# Side-chain replacements in a minibinder against a Bernardetia DUF1877 family protein

Target sequence: MGIRAVYIAVTNEEMDRLENLSEKKLLKEVEKMEEKENYNKVNIDKMWDSLHFVLTEITASEPIEDNPLSEFVVGVYPILFEDEFVSFSPQEDVQKIAEALKKIDFTTYKASFKPKNLAKNKIYPNIWVDAEDDLFNEIKNSFDELMKFYLKNKHLNIIVSIY

Starting binder: EQEERRRRLIKKFLKNREKLNRVIEELLEEDEDLTEEERRELEMLKNPDESDSEEYFELLMLFVRVIKRVLLRRAFGRDEEEERR

Computed backbone of the complex, before any changes:
């Protein structure tokens, strides 16, 4: 159980097709992409809210406009509007996000990392008790995996599904 | 860069205007977390002055932020209900 974030890299042709689907069909297509191994994707599990908070000091549920670190985690534009969170970042925004990520040394966030702050801000998931270095390292691993995914796929569009 | 993002966003919402207006109406009726400024701007988005492209873009970006917030909070609500069971 839990809310997981999956990132799926798609070509412009695939993105155009998806954008022309009804929301019901679009959701089914995204669910298929999340389930099937043959799609170009990465899953950072439940770390999406904490990653957003470490990078921006704000929960992912308060996304920040025109902020590449916020858009890194939650995407730029929604493509579903009613039930499920599915957003996307067009290729040119993926490039901007990738360039911003190259300037980040994630280890610099460790000095200010206090699990009590995550708990105080009710950052998902609610595991932020007197934390060990293992919690920060788990967030860092998610950053590294997602950053690598953006850098590898900076010529593609990225769909963000948080479910 | 920003201009191309603006054009794609506007084109997407123009294609889906009926749906956009329905979603805006639901937000205005049901979402307690909207500020008065957000309510006013969402009302403006139902009948936008498309000739003022800067204002229209700003209204669409507000809508994008509000929708992302609402959908993520709904996911939290569903997860909390499952935990209580």
């Amino acid at each position: 159980m839990g809310i997981r974030a999956v990132y799926i890299a798609v070509t412009n042709e695939e993105m155009d097709r998806l954008e022309n689907l009804s929301e019901k069909k679009l959701l089914k297509e995204v669910e298929k992409m999340e389930e099937k191994e043959n799609y170009n994707k990465v899953n950072i599990d439940k770390m999406w809210d904490s990653l957003h908070f470490v990078l921006t000091e704000i929960t992912a549920s308060e996304p920040i406009e025109d902020n590449p670190l916020s858009e890194f985690v939650v995407g730029v534009y929604p493509i579903l509007f009613e039930d499920e969170f599915v957003s996307f970042s067009p290729q040119e925004d993926v490039q901007k996000i990738a360039e911003a990520l190259k300037k980040i040394d994630f280890t610099t966030y460790k000095a200010s990392f206090k699990p009590k702050n995550l708990a105080k801000n009710k950052i998902y998931p609610n595991i932020w008790v007197d934390a060990e270095d293992d919690l920060f390292n788990e967030i860092k691993n998610s950053f590294d995996e997602l950053m690598k995914f953006y850098l590898k796929n900076k010529h593609l569009n990225i769909i963000v599904s948080i479910y | 860069e920003q201009e191309e993002r603006r054009r794609r966003l506007i084109k997407k919402f123009l294609k889906n205007r009926e749906k956009l207006n329905r979603v805006i109406e639901e937000l205005l009726e049901e979402d307690e977390d909207l500020t008065e400024e957000e309510r006013r701007e969402l009302e403006m988005l139902k009948n936008p002055d498309e000739s003022d492209s800067e204002e229209y873009f700003e209204l669409l970006m507000l809508f994008v932020r509000v929708i992302k917030r609402v959908l993520l909070r709904r996911a939290f609500g569903r997860d909390e209900e499952e935990e209580r069971r």

All structures were computed rather than measured, as was every judgement of whether binding rose, fell or held steady.

## F13L/K68R/L71M

The binder with F13L/K68R/L71M was predicted to bind far less avidly than the starting design, the initial reference. Binder F13 (helix 1) and L71 (helix 3) had both rested against target F81, while binder K68 (helix 3) hydrogen-bonded to the backbone of target G75 and V76. The variant could not be placed reliably, and no single replacement could be blamed.

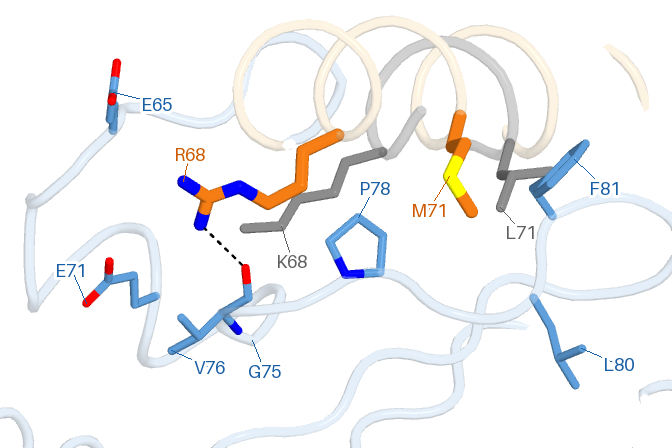
K68R and L71M near target G75, V76, P78 and F81, with old side chains gray, new ones orange and target residues blue. Here and below, any dashes link polar atoms that lie close in one sampled model; only those that persist from model to model count as bonds in the text.

## R65I

R65I produced weaker predicted binding. In helix 3, arginine had formed a salt bridge with target E65; isoleucine instead lay against target P63, I64 and E65. Binder F63, V64 and I67 lost their packing on target P78 or F81, although binder L71 reached P78. A branched, nonpolar side chain may have sat poorly beside the carboxylate and unsettled its neighbours.

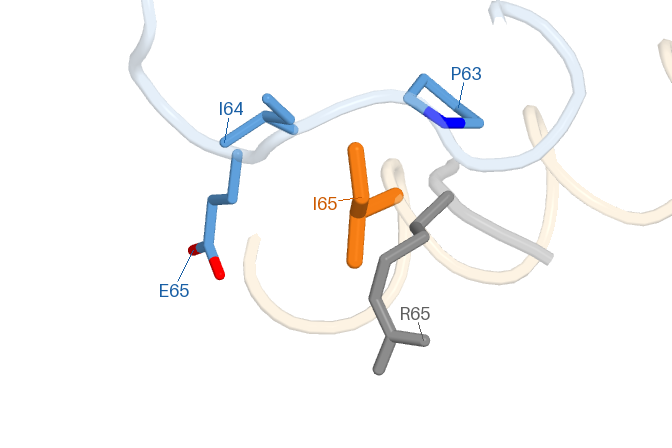
R65I beside target P63, I64 and E65.

## R8M/R65Q/R73H

Relative to the reference, R8M/R65Q/R73H seemed to disfavor complex formation in the model. Three arginines surrendered salt bridges, and the pose shifted. In helix 1, position 8 left target E92 and D93 for E19. In helix 3, binder Q65 merely packed against target E65, and binder H73 hydrogen-bonded to target S61 and E62. Losing so much positive charge against an acidic surface was a plausible cause.

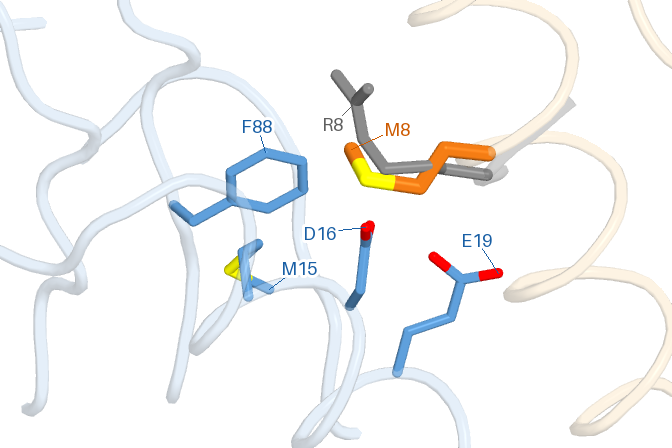
R8M near target M15, D16, E19 and F88, with the old binder superimposed on the new pose.

## Q2S/K12R

Introduced into helix 1, Q2S/K12R gave a predicted affinity that was essentially conserved. Position 2 had no stable contact in either form. Binder K12 had only grazed target E19, whereas arginine formed a salt bridge with it and met target F88. Elsewhere, binder R74 lost its hydrogen bond to the target E82 backbone. The reference was retained.

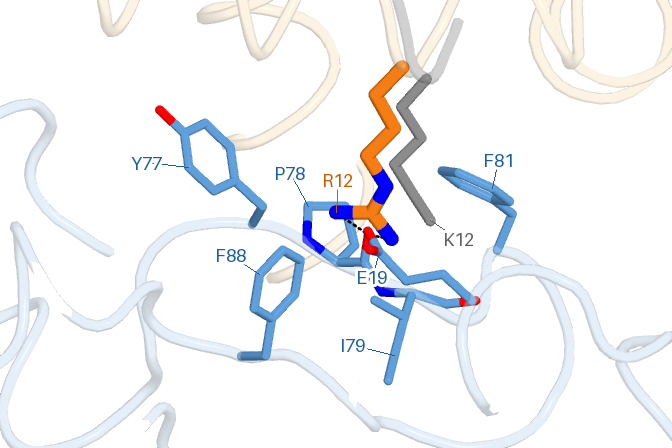
K12R among target E19, Y77, P78 and F88.

## R8K/I67V/L71D

Against the reference, R8K/I67V/L71D was computed to bind more weakly. No dependable pose emerged. Binder R8 had paired with target E92 and D93, I67 in helix 3 had covered target P78 and F81, and L71 had contacted target F81, E82 and F85. An aspartate among aromatic and acidic residues was chemically suspect, but its effect was not isolated.

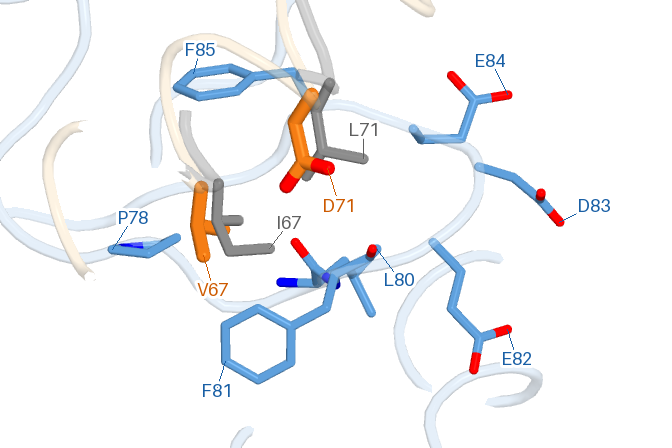
I67V and L71D facing target P78, F81, E82 and F85.

## R74S/F76H

The binder with R74S/F76H was expected to bind much less avidly than the reference. Its position on the target became uncertain. In helix 3, R74 had hydrogen-bonded to the target E82 backbone, and F76 had nestled against target I3, W48 and Y124. The more polar histidine may have suited that hydrophobic cluster poorly, though serine could also have contributed.

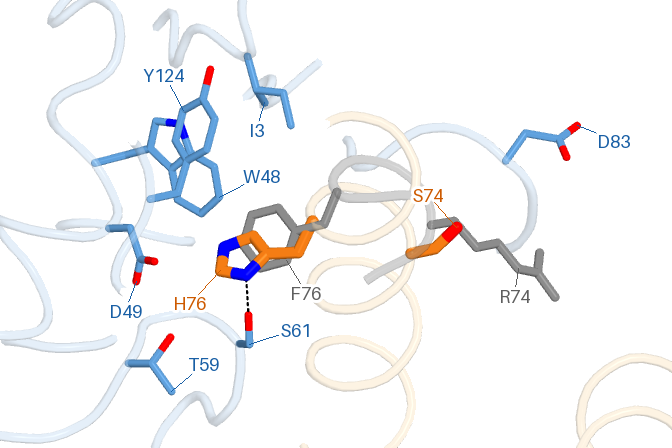
R74S and F76H with target I3, W48, D83 and Y124.

## N16Y

N16Y left predicted binding practically unaltered. The helix 1 asparagine had made no persistent contact, while tyrosine reached the backbone of target E19. One hydrogen bond, perhaps competing with water, apparently added little, and the reference stood.

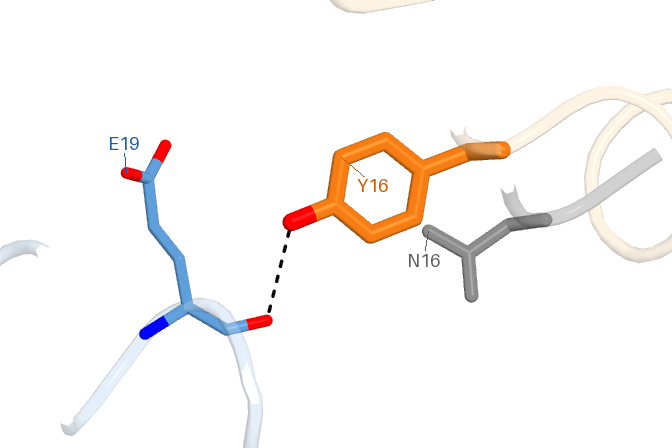
N16Y beside target E19.

## R74Y

Relative to the reference, R74Y was predicted to disfavor complex formation. The variant yielded no trustworthy pose. Arginine's hydrogen bond to the target E82 backbone had vanished harmlessly in Q2S/K12R, so that bond was an incomplete explanation. A flexible cation may simply have suited this acidic loop better than a neutral ring.

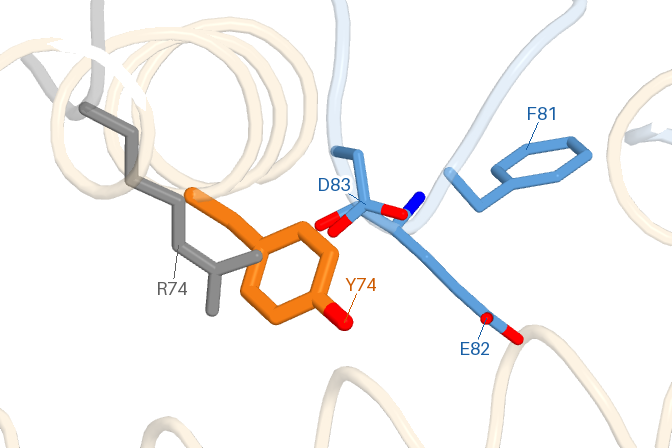
R74Y near target F81, E82 and D83, with the variant superimposed on the earlier design's pose.

## K12Y/N16Y/D79E

Introduced together, K12Y/N16Y/D79E improved the predicted affinity, and the variant became the reference. Where lysine had scarcely reached target E19, binder Y12 packed against target Y77 and P78 and hydrogen-bonded to the P78 backbone. Binder Y16 now contacted target E19, I79 and F81, and binder E79, in helix 3, kept the aspartate's contacts with target I3 and Y124.

The tyrosines plausibly covered nonpolar surface while satisfying polar groups. Since N16Y alone had been neutral, the gain probably required at least one of the other replacements.

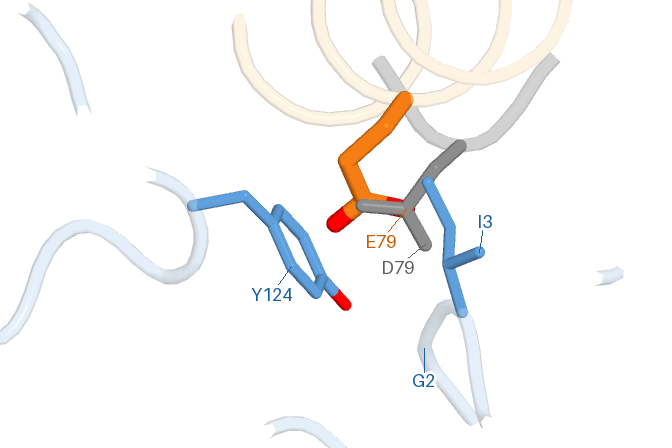
D79E beside target G2, I3 and Y124.

## L9E/R74T

Compared with the new reference, L9E/R74T was predicted to bind far more weakly. In helix 1, binder E9 still lay against target Y77, but the backbone hydrogen bond made by L9 was gone. Binder T74 lost the bond to target E82 and only brushed D83. These modest changes hardly explained so large a decline, although both replacements made the binder more negative against an acidic target.

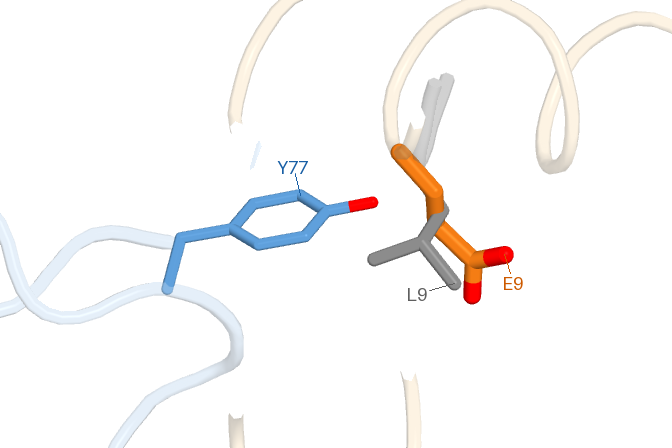
L9E against target Y77.

## R5E/E79T

The binder with R5E/E79T was expected to bind about as avidly as the reference, which was kept. In helix 1, R5 had formed salt bridges with target D66, E71 and D93 while lying near the like-charged K96. Glutamate reversed this arrangement, pairing with K96 but approaching D66. Binder T79 retained target I3 and lost Y124. The mixed charges around position 5 may have accommodated either sign, unless the replacements offset each other.

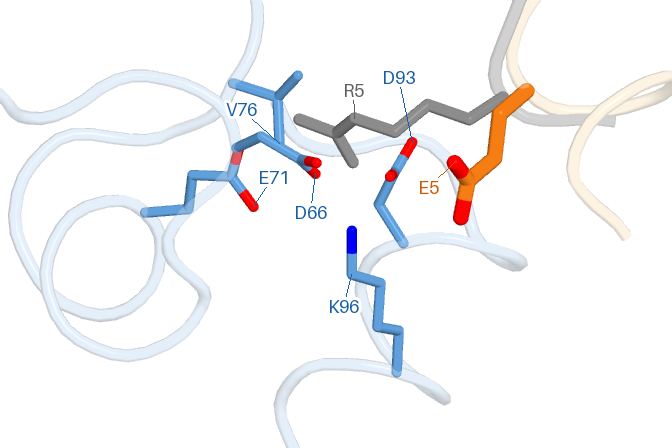
R5E among target D66, E71, D93 and K96.

## R8K

R8K on its own produced weaker modelled binding. Lysine kept the salt bridge to target D93 and remained near target K96, but lost arginine's packing on target E92. Binder E4 came close to the like-charged E92, and binder L9 lost its backbone hydrogen bond to target Y77. Charge alone therefore seemed insufficient; the broad guanidinium group may have helped seat helix 1.

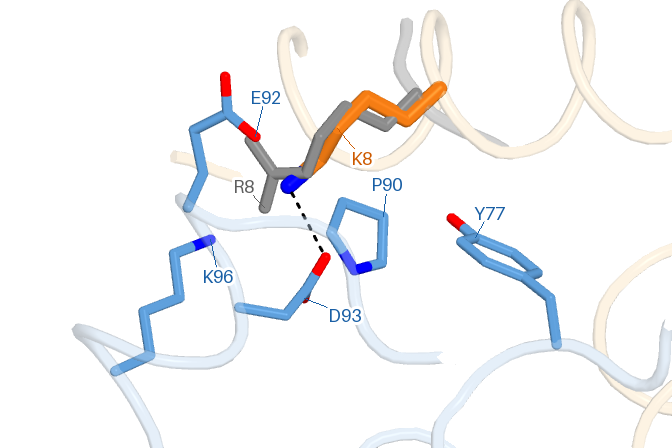
R8K near target E92, D93 and K96.

## R65Q

Relative to the reference, R65Q appeared to leave predicted complex formation unaffected, and it was not adopted. Glutamine gave up the salt bridge to target E65 but still packed against that residue, and it hydrogen-bonded to the target P63 backbone. Read alongside R65I, tested on the earlier reference, this suggested that a flexible, polar side chain mattered more here than charge.

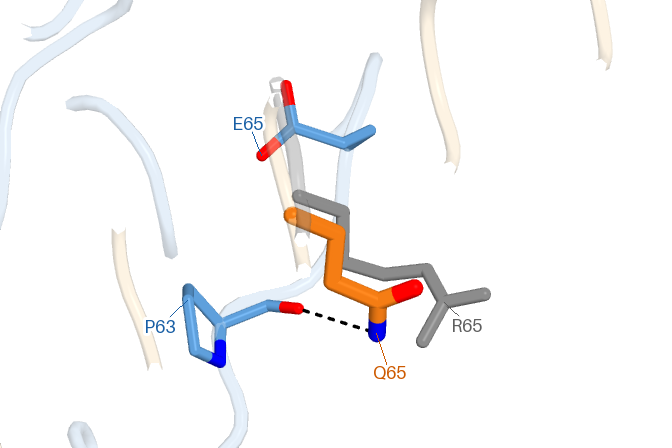
R65Q beside target P63 and E65.

## V64M

Introduced into helix 3, V64M improved the computed affinity and was carried forward. Valine had made only marginal contact with target V76 and P78, whereas methionine packed against target E65, Y77 and P78. Its longer, flexible side chain probably filled space that valine could not reach. Binder K15 also gained a salt bridge with target E19, while a few other contacts came and went.

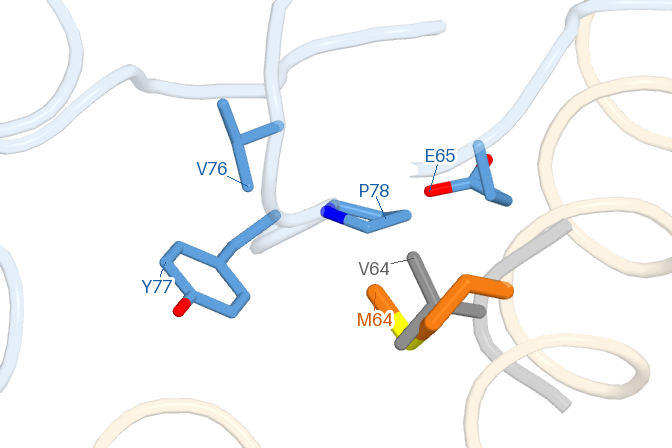
V64M with target E65, V76, Y77 and P78.

## I67F/L72I

Against the reference containing M64, I67F/L72I was predicted to bind more strongly, and both replacements were kept. In helix 3, I67 had by then been only lightly touching target P78 and F81, and phenylalanine packed on both. Binder I72 retained leucine's contacts with target W48 and F85, exchanging I162 for S61. Binder K19 and R74 gained salt bridges with target E23 and D83, respectively, while binder L71 moved from target F81 to D83. An aromatic ring suits proline and phenylalanine partners, but the credit could not be divided between the two replacements.

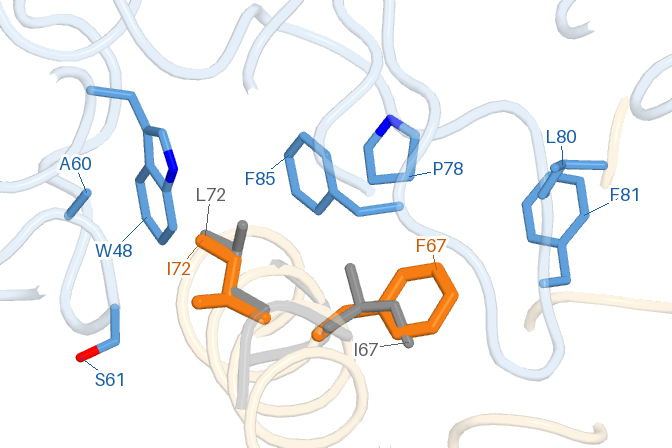
I67F and L72I facing target W48, S61, P78, F81 and F85.

## The resulting design and the preferences of the target

The best design combined K12Y/N16Y/V64M/I67F/L72I/D79E. It was predicted to bind far better than the starting binder, with a confidently modelled interface.

Final binder: EQEERRRRLIKYFLKYREKLNRVIEELLEEDEDLTEEERRELEMLKNPDESDSEEYFELLMLFMRVFKRVLIRRAFGREEEEERR

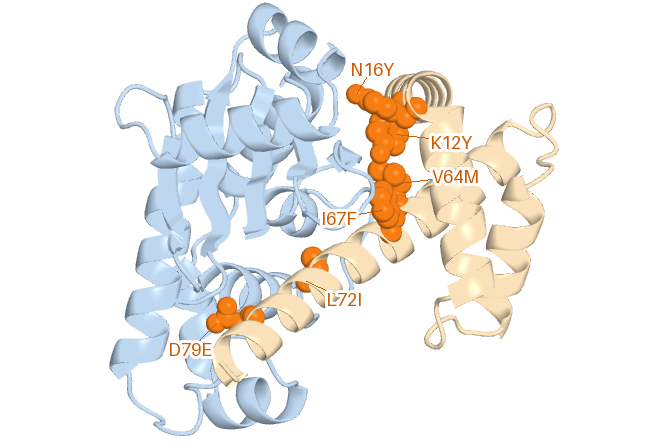
The whole final complex, with the target pale blue, the binder pale orange and side chains differing from the start shown as orange spheres.

The predictions favored large hydrophobic side chains from helices 1 and 3 over target Y77, P78 and F81. Methionine at binder position 64 had the most direct support. Tyrosines at 12 and 16 and phenylalanine at 67 were favored within combinations, and L9 remained against target Y77. Further along helix 3, binder L71, I72 and F76 covered target F85, W48, I3 and Y124, while binder K68 hydrogen-bonded to the backbone of target G75 and V76.

Around this core, the acidic surface generally favored basic partners. Arginine was preferred to lysine at binder position 8, beside target D93, and to tyrosine at 74, beside target E82 and D83. Position 65 accepted arginine or glutamine, while positions 5 and 79 tolerated a joint change.

The predictions argued against isoleucine at binder position 65 and against removing several interface arginines at once. With less certainty, since these were tested only in combinations, they also disfavored acidic residues at 9 or 71 and histidine in place of F76.